# Reading a nanobody's interface with a NusB/RsmB/TIM44 domain

The only methionine in this binding site lies on a helix of the target, a NusB/RsmB/TIM44 domain-containing protein from the Microgenomates group. In the starting design, a nanobody rested a tryptophan against it and spread over the neighboring helices and loops.

Target sequence: MSDQRHEHREELLRDLFACTFNGLHTERIENVKNLEHIKEILTELTDLDLIIQASAPERSLTEINKVDLAIMRLIMFESKHADTPPKVLVDEGIELAKEFGSDSSPRFINGVLAQILL

Starting nanobody: QVQLQESGGGVVGPGGSLRLACAFSGRTDSIIAIAWFRQTPGEERDFVAAIFWSSGRLSYGDFVEGRFTITRDNAKNTVNLQMNFLKPEDTADYYCAALARSGGGRWALYWGQGTQVTVSS

Folding the sequences together gives this model.
């Protein structure tokens, strides 16, 4: 999935991760064009995190890998606000997990996202 | 399109028990999961427990430590939270929430109004 939409999700992921590490820090956004999109995600973080927490098997929110959390926040936000098909979103979450997460990230993210979106 | 109403809150002593109920109605065929959260003033909501509709899977917050049990009663259209061995730190507003499909592959989160649980020493 090496198209413009995938690349845009990668940019958003990097900015979202940077903004949410050790507090909320919008000054860390590298791509100023993404600022408004990131701010919209941040306004819904509480609800996104509650759903992720409820859906995550055997892990508390604080135990979830920070990269995995950012991926799920990004994908869950898109699923609510865009017309991207659910299967495409789950696949994109898995691809981001393969690119940026740990060895266990793709399976974990698939389990959470498939339960909610599919 | 999903309506939720909590009940069963109240005041109990330490070690006591309470049973909360979340009555749900509306588009109940759209429900993915029902969950309980709690909130103390000035803090964010904490995850308490969830039950997923299709799988029947249950999930609990770490602080529950086996003291609470979430169950689904299809005949009454309720999800219940049995709370045992209550401690003062369990004092909070308890909310039920429904995660539901909202059409077009999207989802929505619906909240009840909450029920207060007070554990006084």
């Amino acid at each position: 999935m090496s198209d413009q939409r995938h690349e845009h999700r990668e940019e958003l992921l990097r900015d979202l991760f940077a903004c949410t590490f050790n507090g909320l820090h919008t000054e860390r956004i590298e791509n100023v064009k993404n600022l408004e999109h990131i701010k919209e995600i941040l306004t819904e973080l509480t609800d996104l995190d509650l759903i992720i927490q409820a859906s995550a098997p055997e892990r508390s929110l604080t135990e979830i890998n920070k990269v995995d959390l950012a991926i799920m926040r990004l994908i869950m936000f898109e699923s609510k606000h865009a017309d991207t098909p659910p299967k495409v979103l789950v696949d994109e979450g898995i691809e981001l997990a393969k690119e940026f997460g740990s060895d266990s990230s793709p399976r974990f993210i698939n389990g959470v996202l498939a339960q909610i979106l599919l | 399109q999903v309506q939720l109403q909590e009940s069963g809150g109240g005041v109990v002593g330490p070690g006591g028990s309470l049973r909360l109920a979340c009555a749900f109605s509306g588009r109940t065929d759209s429900i993915i999961a029902i969950a309980w959260f709690r909130q103390t003033p000035g803090e964010e909501r904490d995850f308490v427990a969830a039950i997923f509709w299709s799988s029947g899977r249950l999930s609990y917050g770490d602080f529950v430590e086996g003291r609470f049990t979430i169950t689904r009663d299809n005949a009454k259209n309720t999800v219940n939270l049995q709370m045992n061995f209550l401690k003062p730190e369990d004092t909070a507003d308890y909310y039920c929430a429904a995660l539901a499909r909202s059409g077009g592959g999207r989802w929505a989160l619906y909240w009840g109004q909450g029920t207060q649980v007070t554990v006084s020493s």

All structures and binding effects here are computed estimates that only experiments could confirm. Residues are numbered sequentially along each chain, without an antibody numbering scheme. Each step edited the nanobody and was compared with the best design so far.

## CDR2 and CDR3 against the helices

The first step combined Ser55Lys/Leu109Phe. In CDR2, Ser55 had only grazed the target's Gln115, while Leu109 in CDR3 had rested on the target's Asp47 and Ile51. The pair was predicted to bind more weakly. No reliable binding pose emerged, and neither edit could be blamed individually.

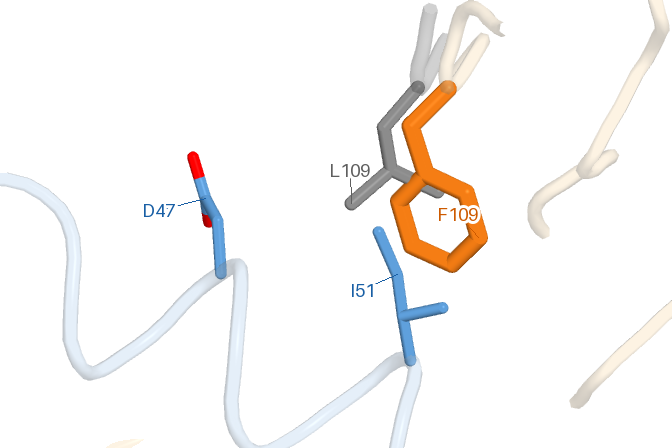
Leu109Phe is shown near the target's Asp47 and Ile51, with the old side chain gray, the new one orange and target residues blue. Dashes in these pictures mark polar contacts in a single prediction; only those that persist from model to model count as bonds in the text.

Ser59Asp changed a CDR2 serine that lightly brushed the target's Gln53, Ala54 and Ala56. Predicted binding weakened, and the nanobody's placement became uncertain. A carboxylate is costly to strip of water, and these uncharged neighbors probably offered little in return.

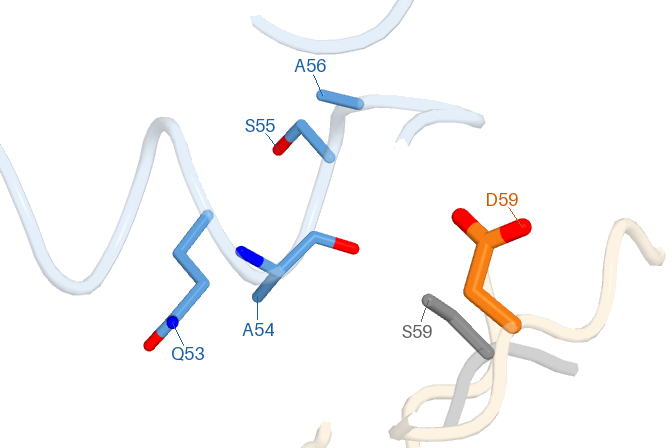
Ser59Asp is shown with the target's Gln53, Ala54, Ser55 and Ala56.

Trp107Gln replaced the CDR3 tryptophan that lay against the target's Leu48, Ile51, Met76 and Lys80, with hydrogen bonds to Ser79 and the Met76 backbone. This variant was predicted to bind more weakly and had no dependable pose. Glutamine can donate hydrogen bonds, but it likely could not replace the broad ring in this mostly nonpolar pocket.

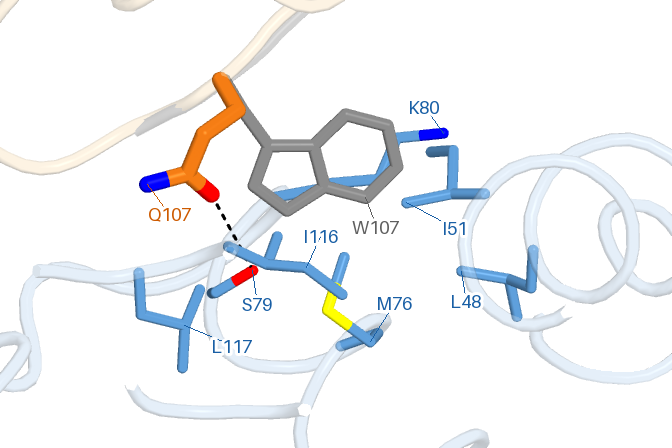
Trp107Gln is shown among target residues including Leu48, Ile51, Met76, Ser79 and Lys80.

Phe52Gln removed a CDR2 ring that covered the target's Ala54, Ser55 and Gln115. The prediction was for weaker binding, with no well-defined complex. A flexible polar side chain presumably covered that surface less well than a flat, hydrophobic one.

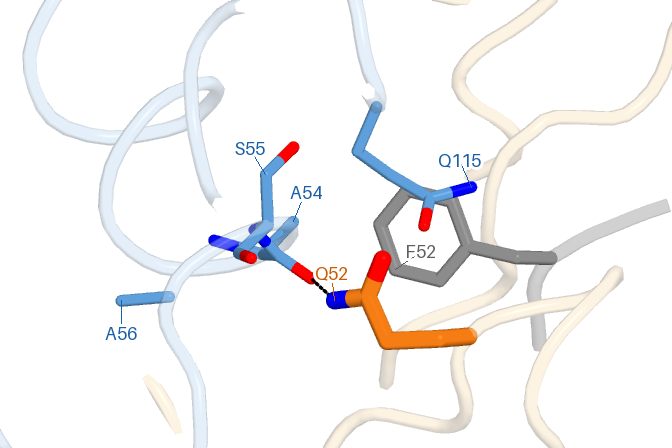
Phe52Gln is shown beside the target's Ala54, Ser55, Ala56 and Gln115.

Ser55Arg revisited the binder serine at the fringe of the target's Gln115. The design was predicted to bind about as tightly as before, and the edit was not kept. The arginine found no lasting partner, suggesting that it could remain in solvent.

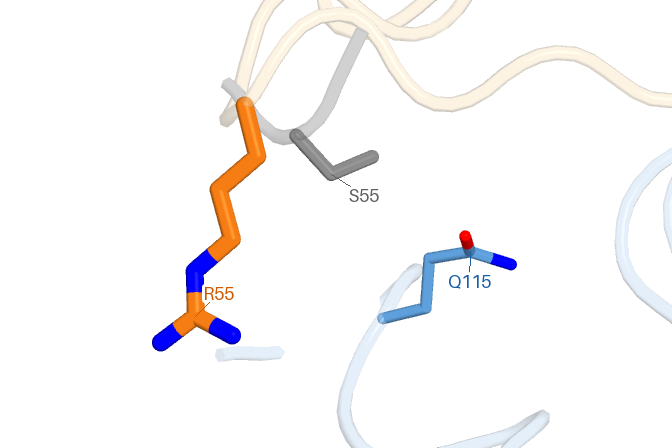
Ser55Arg is shown near the target's Gln115.

Leu109Met altered only the leucine lying on the target's Asp47 and Ile51. Binding was predicted to be weaker, and no convincing pose was found. Since methionine is also hydrophobic, leucine's particular shape may have mattered. The starting nanobody remained the best design so far.

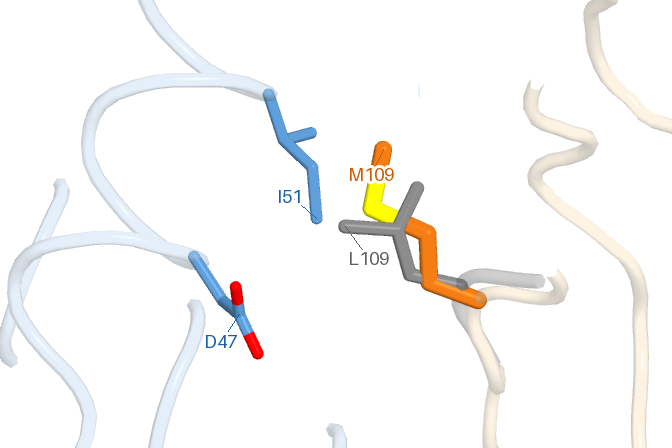
Leu109Met is shown against the target's Asp47 and Ile51.

## CDR3 at the Asp83 loop and the Met76 pocket

Gly105Tyr added a side chain where CDR3 had barely reached the target's Ser79 and Pro86. This design was predicted to bind far more tightly and became the best design so far. Tyr105 lay against the target's Asp83, Pro85 and Pro86 and made a backbone hydrogen bond to Asp83.

Nearby, the binder's Arg106 gained contact with the target's His81 and Ala82, and Trp107 settled against Ser79. Aromatic rings stack well on prolines, and this new surface probably outweighed two losses: the binder's Leu99 left the target's Ile116, and Arg101 lost its hydrogen bond to the target's Leu118 backbone.

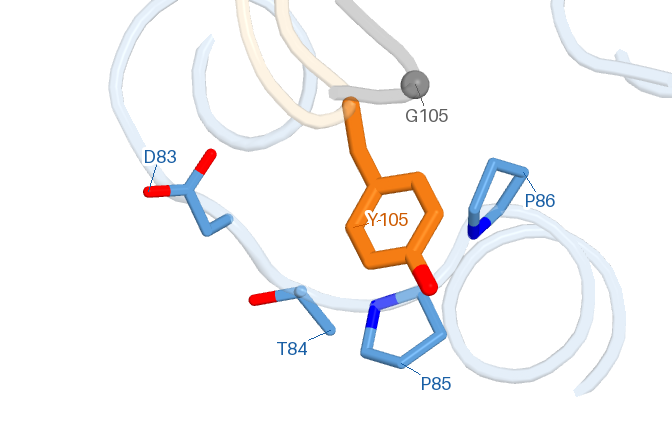
Gly105Tyr is shown with the target's Asp83, Thr84, Pro85 and Pro86.

Trp107Asp exchanged the ring contacting the target's Leu48, Ile51, Met76, Ser79 and Lys80 for a short acid. Predicted binding was far weaker, and the model gave no trustworthy pose. The edit likely left the pocket unfilled and put a charge among hydrophobic side chains.

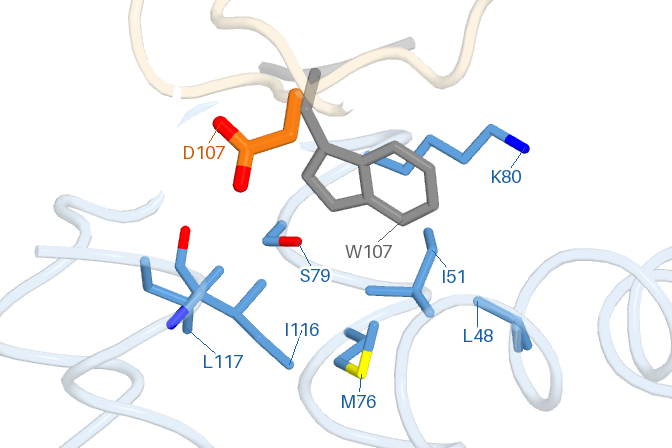
Trp107Asp is shown among target residues including Ile51, Met76, Ser79, Lys80 and Ile116.

## CDR1 and CDR2 around the target's Ser55 and Pro57

Ala33Ile/Arg57Ile came next. Ala33 in CDR1 had no consistent target contact, whereas Arg57 in CDR2 touched the target's Pro57 and Gln115 and hydrogen-bonded to Gln115 and the Ser55 backbone. The pair was predicted to bind more tightly, so both edits were carried forward.

Ile33 only brushed the target's Ser55, Ile57 barely met Gln115, and the binder's Leu109 lost contact with the target's Ile51. These contacts did not explain the gain, and neither edit was tested alone.

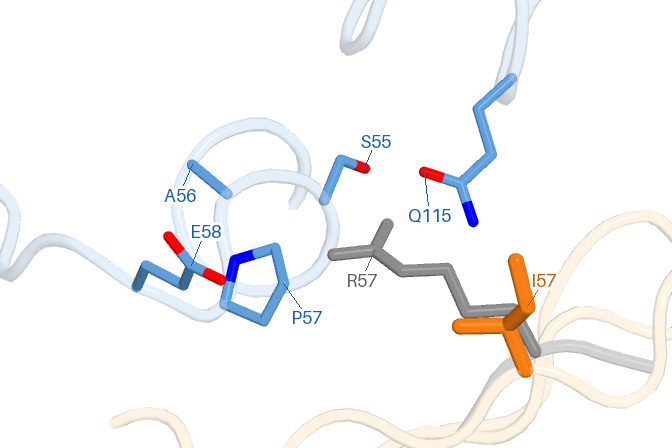
Arg57Ile is shown near target residues including Ser55, Pro57 and Gln115.

Leu58Thr changed a CDR2 residue with no regular contact with the target. The model predicted weaker binding. Threonine made no such contact either, although the binder's Trp107 regained a hydrogen bond to the target's Met76 backbone and Leu109 returned to Ile51. The contacts left the loss unexplained; leucine may have supported the nanobody's own structure.

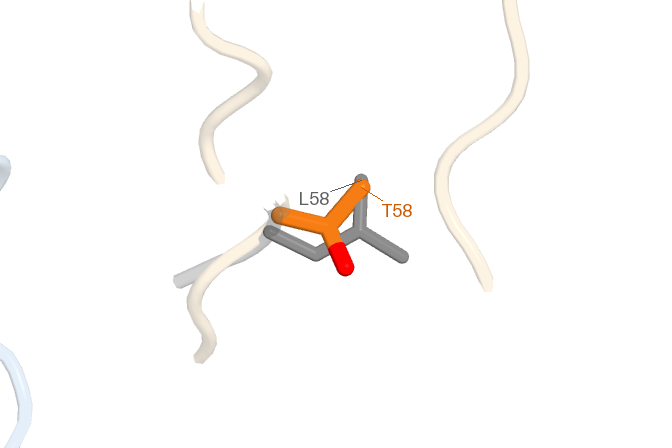
Leu58Thr is shown with no target residue close enough to be drawn.

Ser59Asp/Gly104Lys edited two loops. Ser59 now hydrogen-bonded to the backbone of the target's Ala54, and Gly104 in CDR3 skimmed the target's Asp83. Together the edits were predicted to bind far more weakly.

Asp59 touched the target's Pro57 but lacked the hydrogen bond, and Lys104 found no stable partner. The binder also lost Tyr105's backbone bond to Asp83, Arg106's contact with Ala82, and Arg101's bond to the target's Leu117 backbone. Aspartate cannot donate serine's hydrogen bond and had been unfavorable alone, but lysine may also have disturbed CDR3.

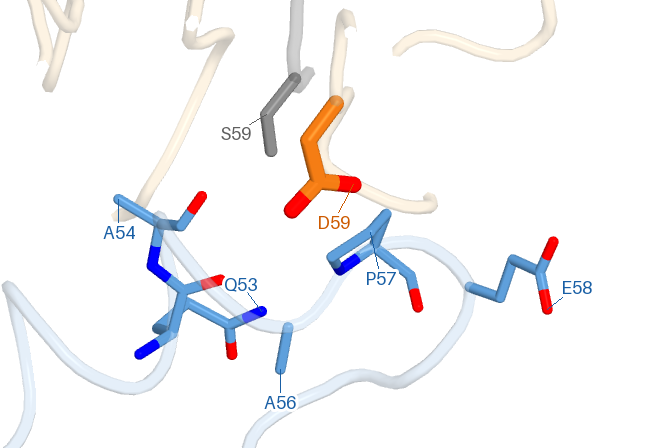
Ser59Asp is shown near target residues including Gln53, Ala54 and Pro57.

## The flanks near Asp47 and Ile51

Ser55Tyr/Leu109Tyr introduced two aromatic side chains. The binder's Ser55 now had no persistent contact, and Leu109 touched only the target's Asp47. Far weaker binding was predicted, without a reliable pose. A poor fit at position 109 would agree with the methionine result, though either tyrosine could have contributed.

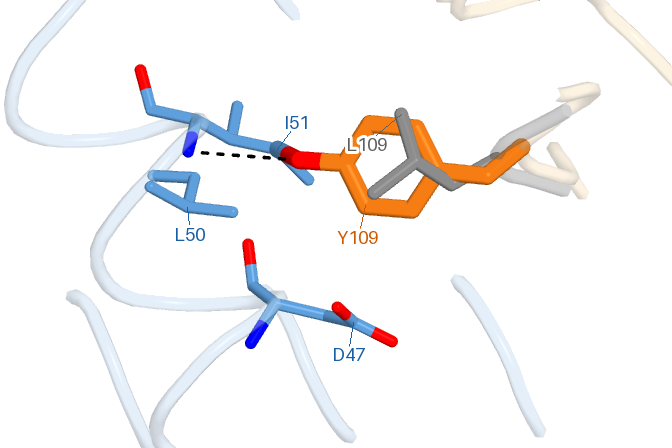
Leu109Tyr is shown beside the target's Asp47, Leu50 and Ile51.

Ser55Val/Leu109Thr replaced the same free serine and the same leucine on the target's Asp47 with small, branched residues. This pair was also predicted to bind far more weakly, and its position on the target was unresolved. Every replacement of Leu109 had now accompanied a predicted loss, although only methionine was tried alone.

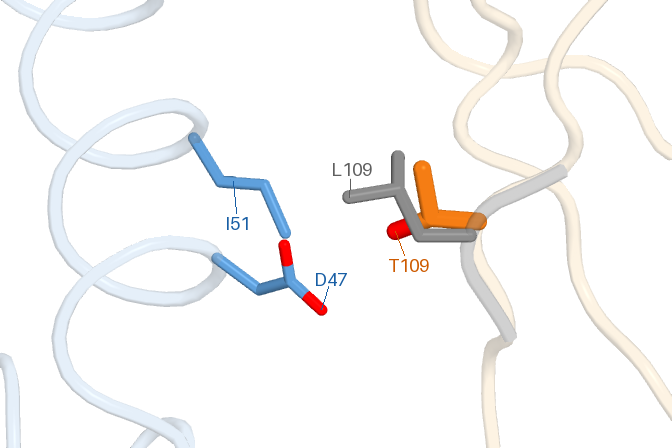
Leu109Thr is shown beside the target's Asp47 and Ile51.

## CDR3 between Ile116 and Lys80

Leu99Gly removed a CDR3 side chain that leaned on the target's Ile51. The design was predicted to bind more tightly and became the best design so far. Glycine made no steady contact itself, but the binder's Ile33, Phe52 and Trp107 all gained contact with the target's Ile116, while Trp107 left Leu48. Removing the leucine plausibly gave these hydrophobic neighbors room to close around Ile116.

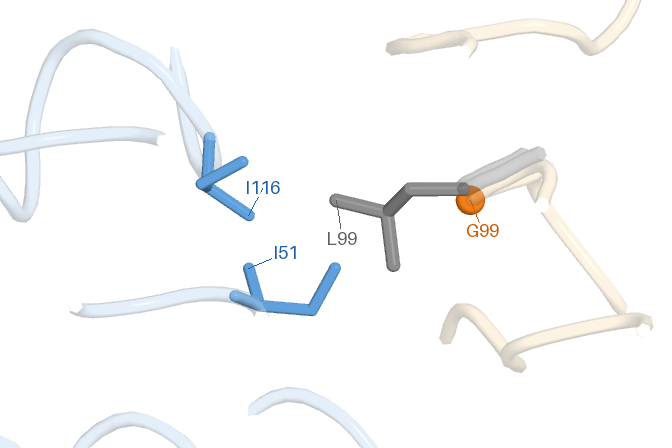
Leu99Gly is shown with the target's Ile51 and Ile116.

Leu58Thr/Ser102Tyr changed one residue in CDR2 and one in CDR3, neither in sustained contact with the target. Predicted binding became weaker. Thr58 stayed clear, and Tyr102 just grazed the target's Lys80. The binder's Ile33 and Trp107 lost Ile116, and its framework Arg45 lost the target's Leu50. Leu58Thr had already been unfavorable alone, so the tyrosine's own effect remained unknown.

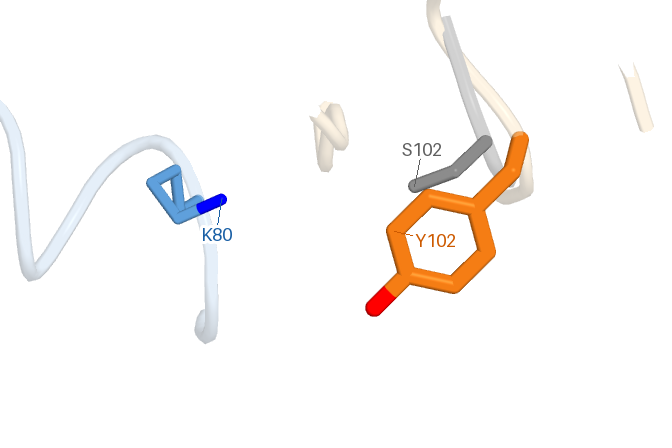
Ser102Tyr is shown near the target's Lys80.

Trp107Glu replaced the ring that now touched the target's Ile51, Met76, Ser79, Lys80 and Ile116 and still hydrogen-bonded to Ser79. The variant was predicted to bind far more weakly, with no credible pose. As with glutamine and aspartate, a smaller polar side chain probably could not fill the pocket, and nearby Lys80 apparently did not compensate for the charge.

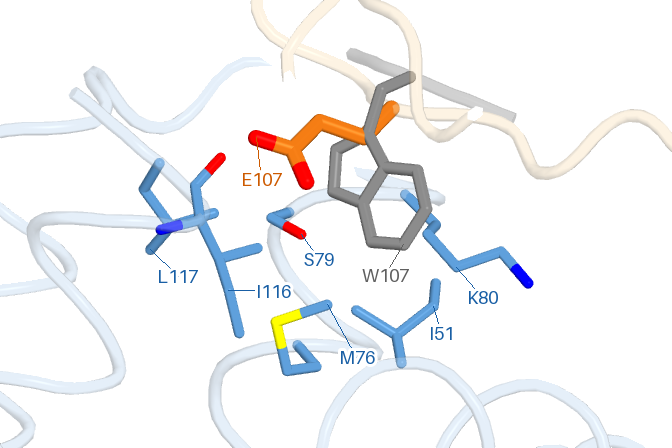
Trp107Glu is shown among target residues including Ile51, Met76, Ser79, Lys80 and Ile116.

Arg106Val changed a CDR3 arginine that ran along the target's Lys80, His81, Ala82 and Asp83 and formed a salt bridge with Asp83. Predicted binding was essentially unchanged, and arginine was retained. Valine kept the first three contacts, while the binder's Tyr105 gained the target's Thr84 and Ile33 lost Ile116. The salt bridge seemed dispensable, perhaps because water competes well for charges at an interface's edge.

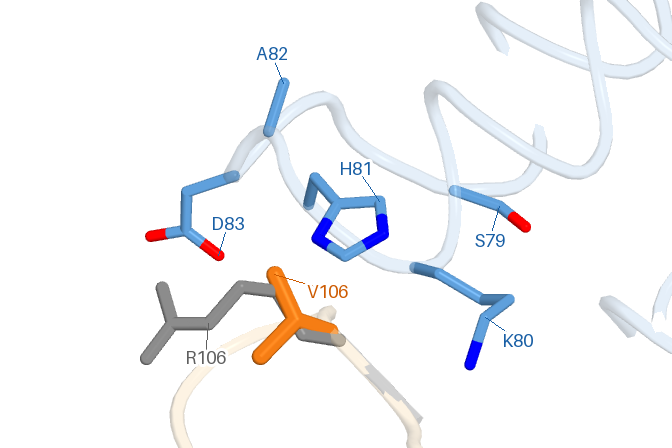
Arg106Val is shown along the target's loop-side stretch from Ser79 to Asp83.

Arg101Phe replaced a CDR3 arginine that only just reached the target's Leu117. This design was predicted to bind far more weakly. Phenylalanine found no steady contact, and the binder's Ile33, Phe52 and Trp107 all lost the target's Ile116. The edit may have shifted CDR3 and broken up that cluster.

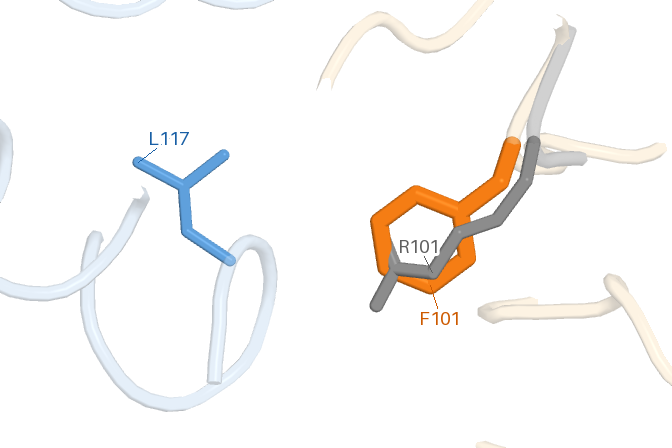
Arg101Phe is shown near the target's Leu117.

## What the target wants from a binder

The best design overall carried Ala33Ile/Arg57Ile/Leu99Gly/Gly105Tyr. It was predicted to bind far more tightly than the starting nanobody, and its interface was modelled with confidence.

Final nanobody: QVQLQESGGGVVGPGGSLRLACAFSGRTDSIIIIAWFRQTPGEERDFVAAIFWSSGILSYGDFVEGRFTITRDNAKNTVNLQMNFLKPEDTADYYCAAGARSGGYRWALYWGQGTQVTVSS

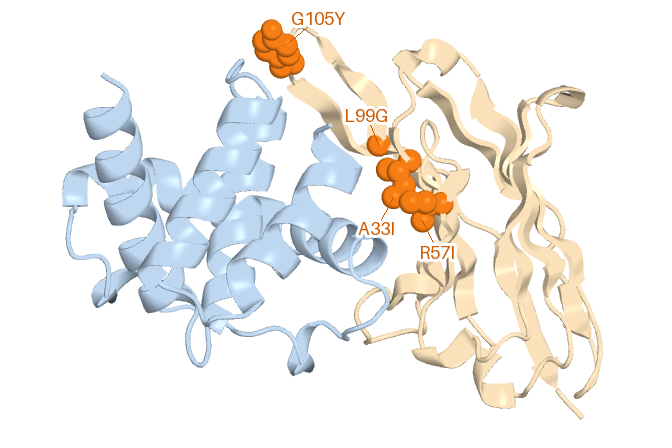
The final complex is shown with the target pale blue, the binder pale orange and the side chains that differ from the start as orange spheres.

The predictions favor tryptophan at binder position 107, filling the pocket around the target's Met76 and hydrogen-bonding to Ser79, and tyrosine at 105, lying on the target's Pro85 and Pro86. They also favor hydrophobic side chains around the target's Ile116, supplied by the binder's Ile32, Ile33, Phe52 and Trp107, with glycine at 99 apparently leaving them room.

On the flanks, the predictions favor leucine at 109 against the target's Asp47 and Ile51, and serine at 59 for its hydrogen bond to the target's Ala54 backbone. The binder's framework residues Phe37, Arg45 and Trp111 covered the target's Leu50, and Phe47 covered Gln53 and Ala54, though none was edited. Position 106 tolerated valine, and 55 tolerated arginine.

The predictions argue against smaller polar or acidic residues at 107, glutamine at 52 and aspartate at 59. They also disfavor threonine at 58 and phenylalanine at 101, even though the binder's Leu58 and Arg101 made little or no direct contact with the target in the final design.